The target is a DUF3892 domain-containing protein from Ignavibacteriota.

Target sequence: MFKVENNLQAGFKMSKWADFLISAIRYENELFKNSIAYLKVHPDLGTEIGAGYTWTKEEVINAMYDGKTFYTIIKEKTGEWKKGSIVALITRNGKSIITDSNSTDFDYFVNLREL

Starting binder sequence: DEFVVEDRGDNLVFRVEVGDDVVLLPVFRDAPDEDYESQARILKRFLPLSDEEVERIIEEMKKYRR

This is the structural model for those sequences.
């Protein structure tokens, strides 16, 4: 498991949004970008965003089945993070995808940067 | 019939199964209405639901917030 620690660069955060926050993704295949391999995940500390670690897609899926909540965070031009979207898990035809509210059949997160 | 709810204390997990397909919609219990609404709207991508049916599902989900 590969993990990277990052210190907080939070915008105006007043409360906890979820158990974990997702700031970035890396696709399995950078040419097709249809399946996520890794995500940068931070614990949500309430008014602060915790250090980021690299999780596999499977680790996120397992945590969601264990009842954990995930929210995306989006880096603004100023370098600050803002609230993104709540995350859901969809399993169709034996394949699982994780997404915010806009995906259909592919892993997809609106406006997330790539690792 | 519409969903199974797993109450995890700080989190609620709404699970919908239709045939072999599963949608898992976890939400922080204290989340704003917007988060419940966003999770419920994912069901339209999965089930042939009218806007009225989605609104009823949102209200039903919110009853578990307590």
């Amino acid at each position: 498991m590969f993990k990277v620690e990052n210190n907080l660069q939070a915008g105006f955060k007043m409360s906890k949004w979820a158990d974990f926050l997702i700031s970035a993704i890396r696709y399995e295949n950078e040419l097709f970008k249809n399946s996520i391999a890794y995500l940068k995940v931070h614990p949500d500390l309430g008014t602060e965003i915790g250090a980021g670690y690299t999780w596999t897609k499977e680790e996120v899926i397992n945590a969601m089945y264990d009842g954990k909540t995930f929210y995306t965070i989006i880096k603004e031009k100023t370098g600050e993070w803002k609230k993104g979207s709540i995350v859901a898990l969809i399993t169709r035809n034996g394949k699982s995808i994780i997404t915010d509210s806009n995906s259909t059949d592919f892993d997809y997160f609106v406006n997330l940067r790539e690792l | 019939d519409e969903f199974v709810v797993e109450d995890r204390g700080d989190n609620l997990v709404f699970r919908v199964e239709v045939g072999d397909d599963v949608v898992l919609l976890p939400v922080f219990r204290d989340a704003p209405d917007e988060d419940y609404e966003s999770q419920a709207r994912i069901l339209k991508r999965f089930l042939p639901l009218s806007d009225e049916e989605v609104e009823r599902i949102i209200e039903e989900m919110k009853k578990y917030r307590r």

All structures here are models, and the effects on binding are estimates that no experiment has tested.

## Variant 1: positions 28, 32 and 45

What does Phe28Asn + Pro32Glu + Arg45Gln do to the starting binder? Phe28 rests against target Lys16, Pro32 grazes target Lys83, and Arg45 lies on target Asn102.

Prediction: Binding weakens sharply, and the model finds no reliable placement for the binder. The three edits cannot be judged separately. The starting sequence remains the working design.

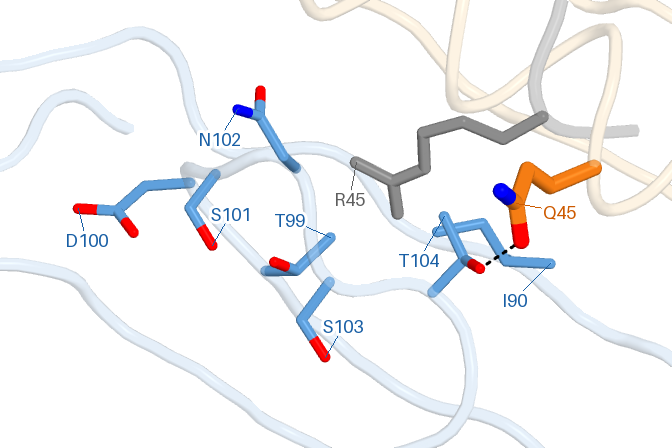
Arg45Gln near target Asn102, with the old side chain gray, the new one orange and target residues blue. Dashes in these pictures mark polar contacts in a single prediction; the text follows the consensus of the predictions, so the two can differ.

## Variant 2: position 35

Can glutamine stand in for aspartate in Asp35Gln? On the binder's helix, Asp35 hydrogen-bonds to target Tyr71 and touches both that residue and Ile86.

Prediction: This edit alone greatly weakens binding and leaves the docking uncertain. Glutamine is longer and uncharged, so the site probably depends on aspartate's short reach, its charge or both. Asp35 stays.

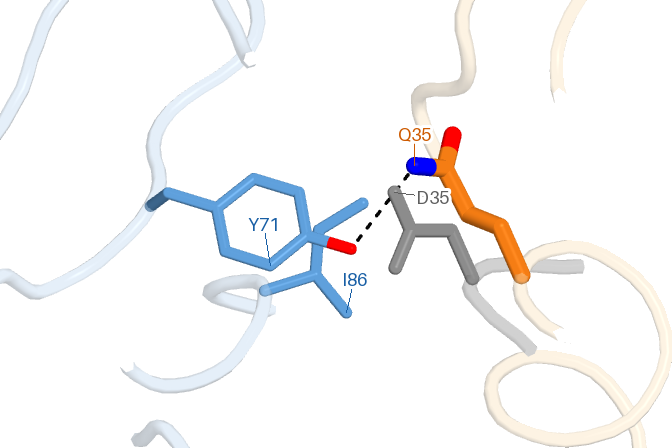
Asp35Gln beside target Tyr71 and Ile86.

## Variant 3: position 8

What happens with Arg8Leu? From a binder loop, Arg8 hydrogen-bonds to the backbone of target Asp66.

Prediction: Binding weakens, so Arg8 is kept. Leucine touches target Gly67, but its side chain cannot form hydrogen bonds, and binder Asn11 also loses its hold on target Thr69. These polar contacts seem to be worth more than the added packing.

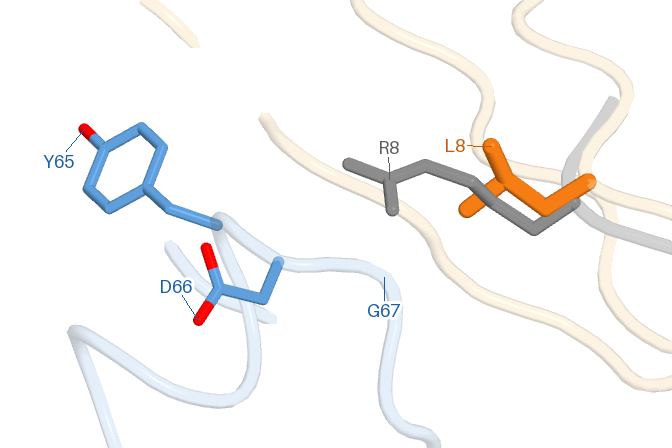
Arg8Leu next to target Tyr65, Asp66 and Gly67.

## Variant 4: positions 27, 40 and 45

How does Val27Ile + Ala40Gly + Arg45Lys fare? Val27 sits against target Ile86, Ala40 has no consistent target contact, and Arg45 lies on target Asn102.

Prediction: The trio strengthens binding and becomes the working design. Ile27 still meets Ile86, and Gly40 has no steady partner. Lys45 hydrogen-bonds to the backbone of target Ser103 and Thr104, while binder Asp35 gains a salt bridge to target Lys83. Lysine's amino group suits exposed backbone oxygens and may help, though no edit is tested alone.

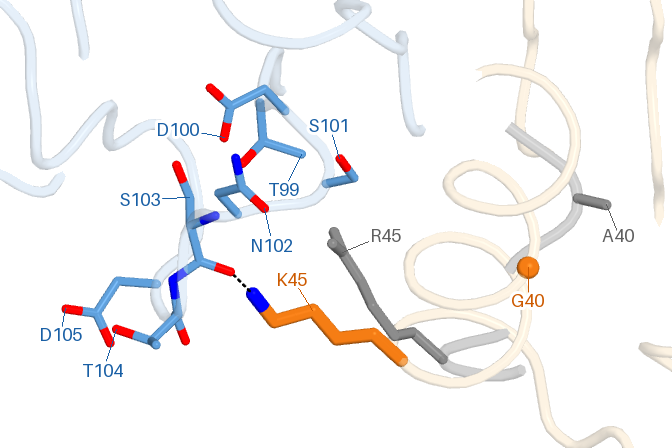
Arg45Lys and Ala40Gly with the target stretch from Thr99 to Asp105.

## Variant 5: position 11

What comes of placing a ring on the binder's second strand with Asn11Tyr? Asn11 hydrogen-bonds to target Asp19 and the Gly67 backbone, and rests on target Thr69.

Prediction: Binding becomes much weaker, with no dependable model of the complex. A compact amide can reach both hydrogen-bond partners, which a bulky tyrosine probably cannot. The edit is dropped.

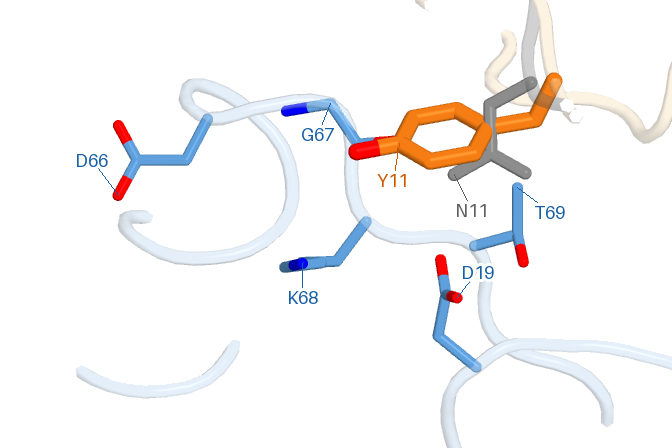
Asn11Tyr, laid onto the earlier design's pose, near target Asp19, Gly67 and Thr69.

## Variant 6: positions 20, 22 and 35

What about Asp20Glu + Val22Ile + Asp35Ile? Asp20 only brushes target residues 91 to 93, and Val22 pairs backbone to backbone with target Thr91. Asp35 bonds to target Tyr71 and Lys83.

Prediction: The set weakens binding severely and is discarded. No convincing pose emerges. Isoleucine can supply neither the hydrogen bond nor the salt bridge of Asp35, a plausible cause given variant 2.

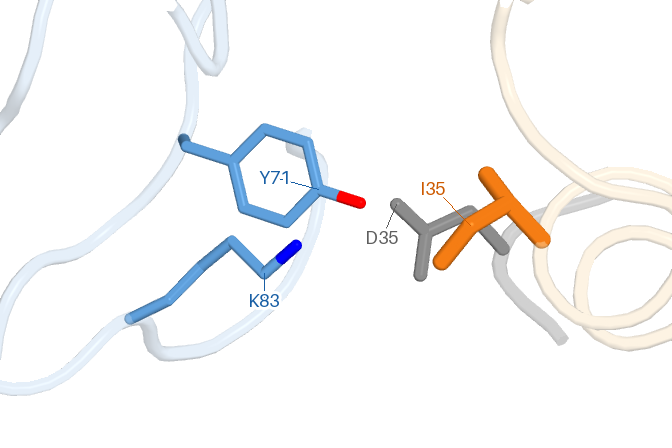
Asp35Ile beside target Tyr71 and Lys83.

## Variant 7: positions 8, 32 and 42

Where does Arg8Gln + Pro32Tyr + Ile42Val lead? Arg8 bonds to the backbone of target Asp66, Pro32 skims target Lys83, and Ile42 nestles against target Ala88, Asp100 and Ser101.

Prediction: Binding weakens greatly, and the binder's position is unresolved. Losing Arg8 was already unfavorable, and valine may leave a gap at 42, but the blame cannot be divided. The working design is unchanged.

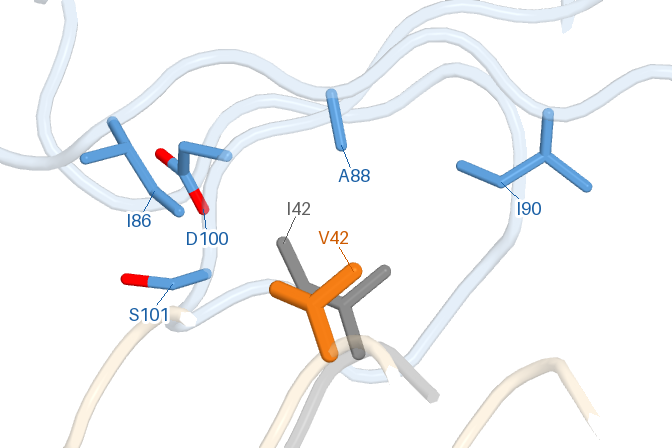
Ile42Val among target Ile86, Ala88, Ile90, Asp100 and Ser101.

## Variant 8: positions 11, 24 and 27

What is the effect of Asn11His + Leu24Ile + Ile27Val? Asn11 bonds to target Asp19 and Gly67, and Ile27 touches target Ile86. Leu24 lies on target Tyr65 and Leu89, pairing with the latter's backbone.

Prediction: Much weaker binding and no trustworthy pose rule this variant out. A ring at 11 is again a suspect, although isoleucine's branching near the backbone could also disturb position 24.

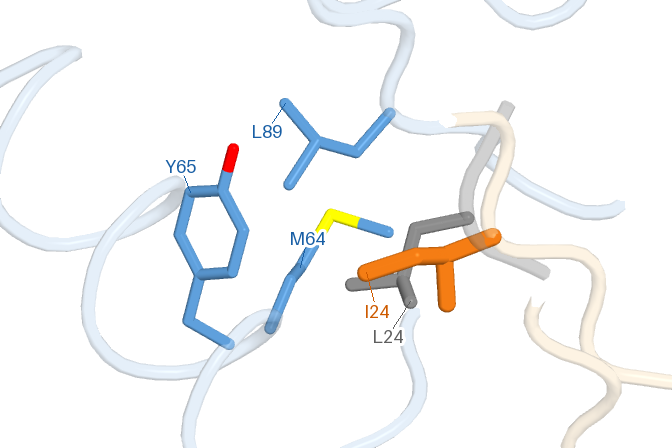
Leu24Ile facing target Met64, Tyr65 and Leu89.

## Variant 9: positions 24, 45 and 46

How does the binder respond to Leu24Phe + Lys45Gln + Phe46Met? Leu24 covers target Tyr65 and Leu89, and Lys45 bonds to the backbone of target Ser103 and Thr104. Phe46 contacts target Ile90, Ile97, Thr99 and Phe106, with a backbone bond to Arg92.

Prediction: These edits weaken binding substantially and are not kept. With no credible docking, the cause is unclear, though added bulk at 24 and lost charge at 45 are candidates.

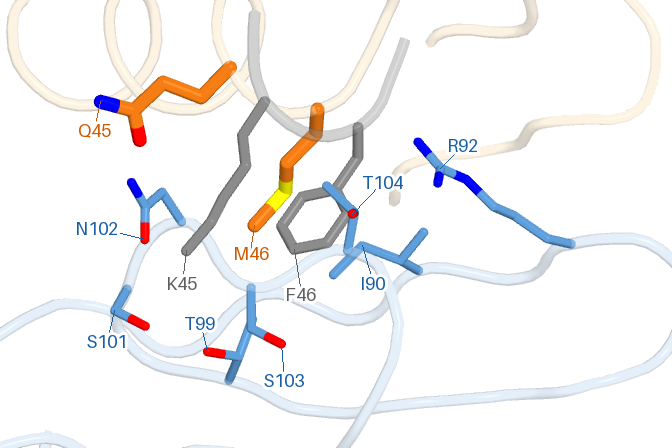
Phe46Met and Lys45Gln near target Ile90, Arg92, Ser103 and Thr104.

## Variant 10: positions 21, 28 and 45

What follows from Asp21Glu + Phe28Tyr + Lys45Glu? Asp21 forms a salt bridge with target Arg92, and Phe28 spans target Lys16, Trp17, Ala18 and Thr69. Lys45 bonds to the target backbone at Ser103 and Thr104.

Prediction: Binding weakens by a wide margin, so the working design stands. Glu21 preserves the salt bridge, but Tyr28 retains only Lys16, and Glu45 merely rests on target Asn102. A carboxylate cannot donate hydrogen bonds as lysine does, which may explain part of the loss.

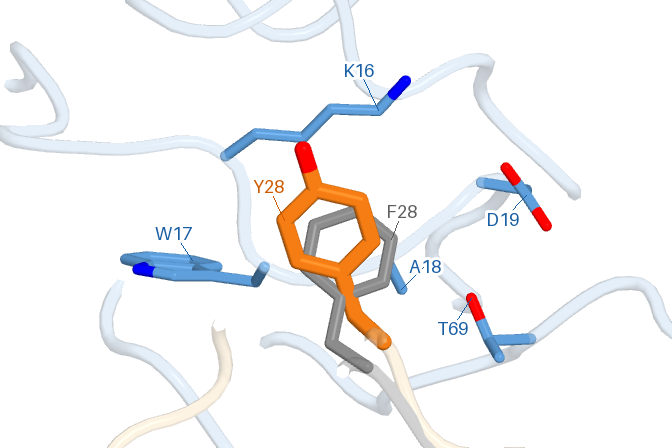
Phe28Tyr beside target Lys16, Trp17, Ala18, Asp19 and Thr69.

## Variant 11: positions 22, 24 and 45

What does Val22Leu + Leu24Tyr + Lys45Leu bring? Val22 and Leu24 pair with the backbone of target Thr91 and Leu89, and Leu24 also touches target Tyr65. Lys45 bonds to target Ser103 and Thr104.

Prediction: The combination markedly weakens binding and is set aside. Strand pairing survives, Leu22 adds packing on Thr91, and Tyr24 reaches target Met64 and bonds to the Tyr65 backbone. Leu45, however, hardly meets the target. Losing lysine's polar tip may outweigh the gains, or the larger strand residues may fit poorly.

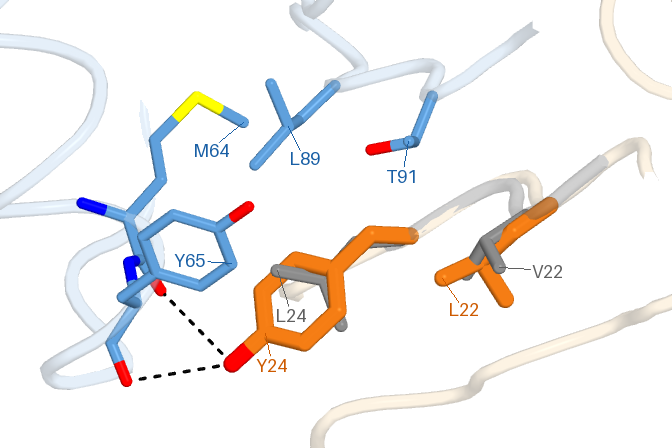
Leu24Tyr and Val22Leu against target Met64, Tyr65, Leu89 and Thr91.

## Variant 12: positions 24, 42 and 46

How about Leu24Trp + Ile42Thr + Phe46Leu? Leu24 rests on target Tyr65 and Leu89, Ile42 on target Ala88, Asp100 and Ser101, and Phe46 on a patch around target Ile90.

Prediction: A large weakening of binding leaves the working design in place. Trp24 finds no new partners, Thr42 scarcely reaches the target, and Leu46 keeps only the backbone bond to target Arg92. The helix seems to sit less snugly, perhaps because threonine is smaller and more polar than isoleucine.

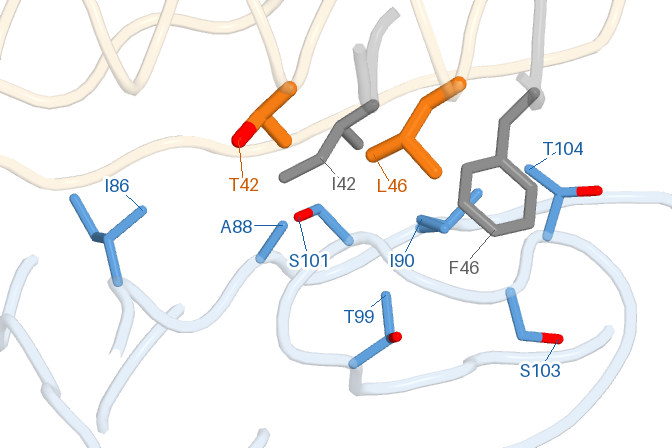
Phe46Leu and Ile42Thr near target Ile86, Ala88, Ile90 and Ser101.

## Variant 13: positions 28, 35 and 42

What do the conservative swaps Phe28Tyr + Asp35Glu + Ile42Met do? Phe28 contacts target residues 16 to 18 and Thr69, Asp35 bonds to target Tyr71 and Lys83, and Ile42 sits by target Ala88.

Prediction: Together they weaken binding drastically, yield no settled pose and are dropped. Glutamate keeps the charge at 35, hinting that length matters there, though either other edit could be responsible.

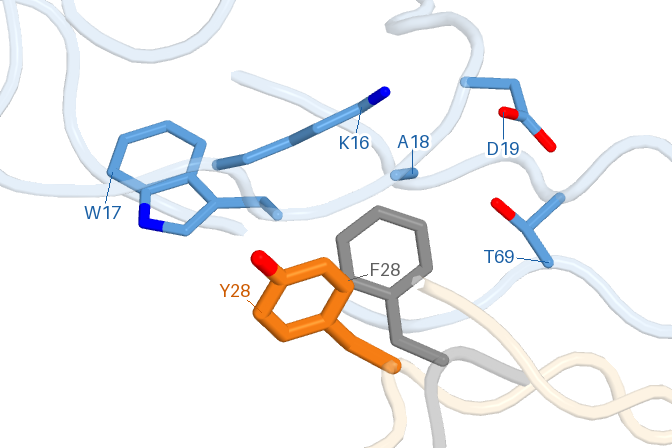
Phe28Tyr with target Lys16, Trp17, Ala18, Asp19 and Thr69.

## Variant 14: position 28

What happens when Phe28Leu removes the ring? Phe28 lies across target Lys16, Trp17, Ala18 and Thr69.

Prediction: Leucine strengthens binding and enters the working design. It keeps the first three partners and gives up Thr69, while the salt bridge from binder Asp35 to target Lys83 disappears. The contacts do not explain the gain, but a smaller nonpolar side chain may fit this target loop more comfortably.

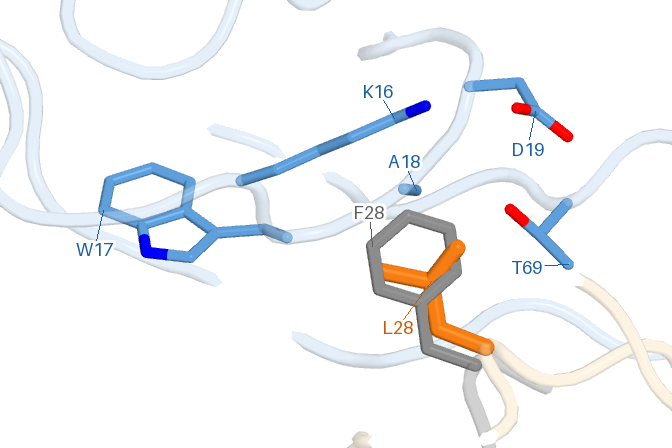
Phe28Leu alongside target Lys16, Trp17, Ala18, Asp19 and Thr69.

## Variant 15: positions 27, 39 and 46

What results from Ile27Val + Gln39Met + Phe46Ala? Ile27 and Gln39 both touch target Ile86. Phe46 contacts target Ile90, Ile97, Thr99, Thr104 and Asp105, and its backbone bonds to target Arg92.

Prediction: Binding strengthens, and all three edits carry forward. Val27 and Met39 stay on Ile86, and Ala46 retains Ile90 and the Arg92 bond. Binder Ser38 now touches Ile86 and hydrogen-bonds to target Ser85, while binder Lys45 loses its bond to target Ser103. Methionine may suit the nonpolar Ile86, and alanine may let the helix settle differently, but neither is tested alone.

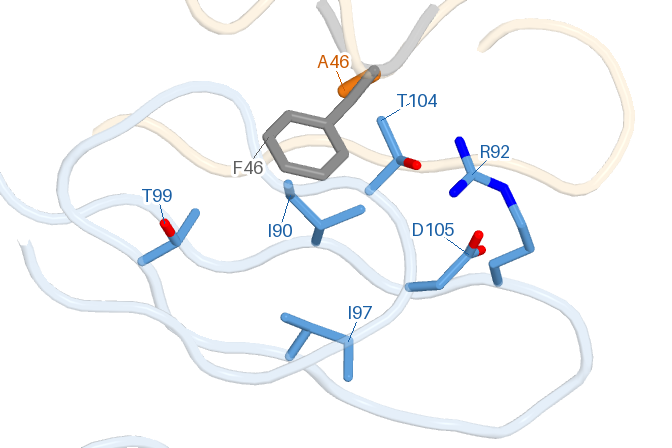
Phe46Ala near target Ile90, Arg92, Ile97, Thr99, Thr104 and Asp105.

## Variant 16: positions 23, 24 and 35

How does Val23Phe + Leu24Val + Asp35Trp compare? Val23 touches target Ile90, and Leu24 covers target Met64, Tyr65 and Leu89. Asp35 hydrogen-bonds to target Tyr71.

Prediction: This variant binds far more weakly and is not adopted. Phe23 still meets Ile90, but Val24 no longer reaches Met64. Trp35 lies on target Thr69, Tyr71 and Ile86 without the hydrogen bond, again suggesting that packing cannot substitute for aspartate.

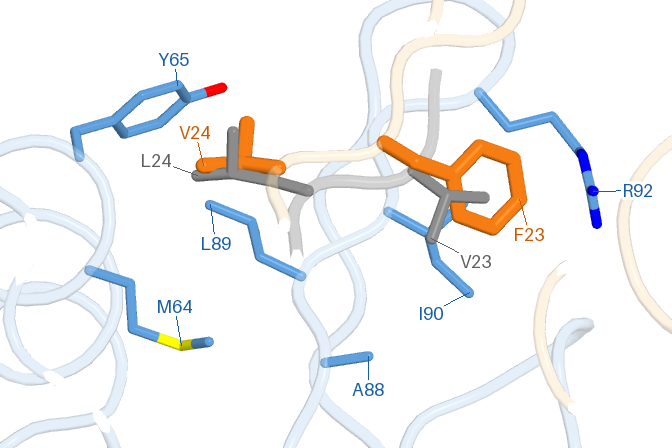
Leu24Val and Val23Phe with target Met64, Tyr65, Leu89 and Ile90.

## Variant 17: positions 22, 28 and 39

What does Val22Met + Leu28Ala + Met39Lys change? Val22 pairs with the backbone of target Thr91, Leu28 contacts target residues 16 to 18, and Met39 rests on target Ile86.

Prediction: The edits weaken binding considerably, and none is kept. Met22 adds packing on target Tyr65, Leu89 and Thr91, and Lys39 bonds to the Ile86 backbone. Ala28, though, seems too short to reach its loop, and the salt bridges to target Arg92 and Lys83 vanish. These losses probably outweigh the additions.

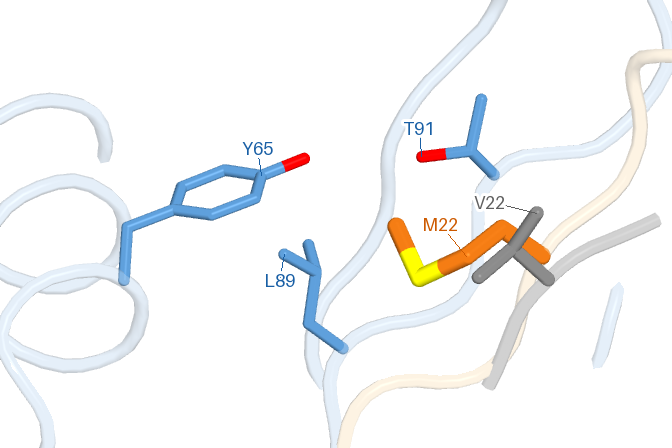
Val22Met beside target Tyr65, Leu89 and Thr91.

## What this target wants

The best design is variant 15, predicted to bind far more strongly than the start. It carries Phe28Leu + Gln39Met + Ala40Gly + Arg45Lys + Phe46Ala, with position 27 back at valine.

Final binder sequence: DEFVVEDRGDNLVFRVEVGDDVVLLPVLRDAPDEDYESMGRILKKALPLSDEEVERIIEEMKKYRR

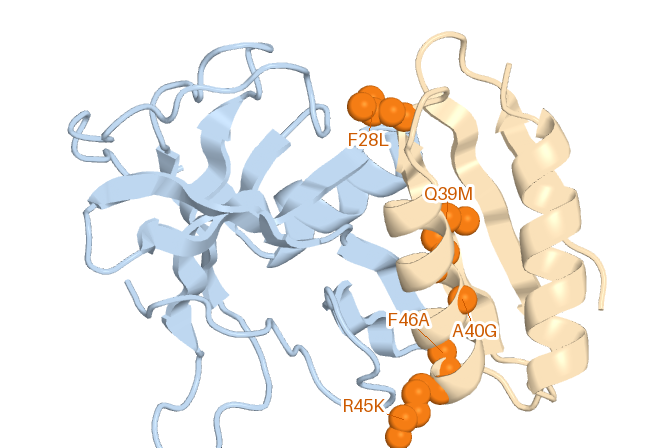
The final complex, with the target pale blue, the binder pale orange and the side chains that differ from the start as orange spheres.

The predictions favor a binder strand that pairs with target Leu89 and Thr91 through Leu24 and Val22. Medium-sized nonpolar side chains suit this strand: leucine at 24 against target Met64, Tyr65 and Leu89, and leucine at 28 against target residues 16 to 18. Binder Val27, Met39 and Ile42 gather around target Ile86, while alanine suffices at 46 beside target Ile90.

They also favor specific polar partners: binder Asn11 for target Asp19 and Gly67, Asp35 for target Tyr71, and Arg8 for the target's Asp66 backbone. A single edit at each of these positions is predicted to weaken binding. Salt bridges from binder Asp21 and Glu34 to target Arg92 and Lys83 add to the final modeled interface.

The predictions argue against rings at 11 and against lengthening or neutralizing Asp35. Replacing Val22, Leu24 or Ile42, or removing the positive charge at 45, also looks unfavorable, though those edits appear only in combinations.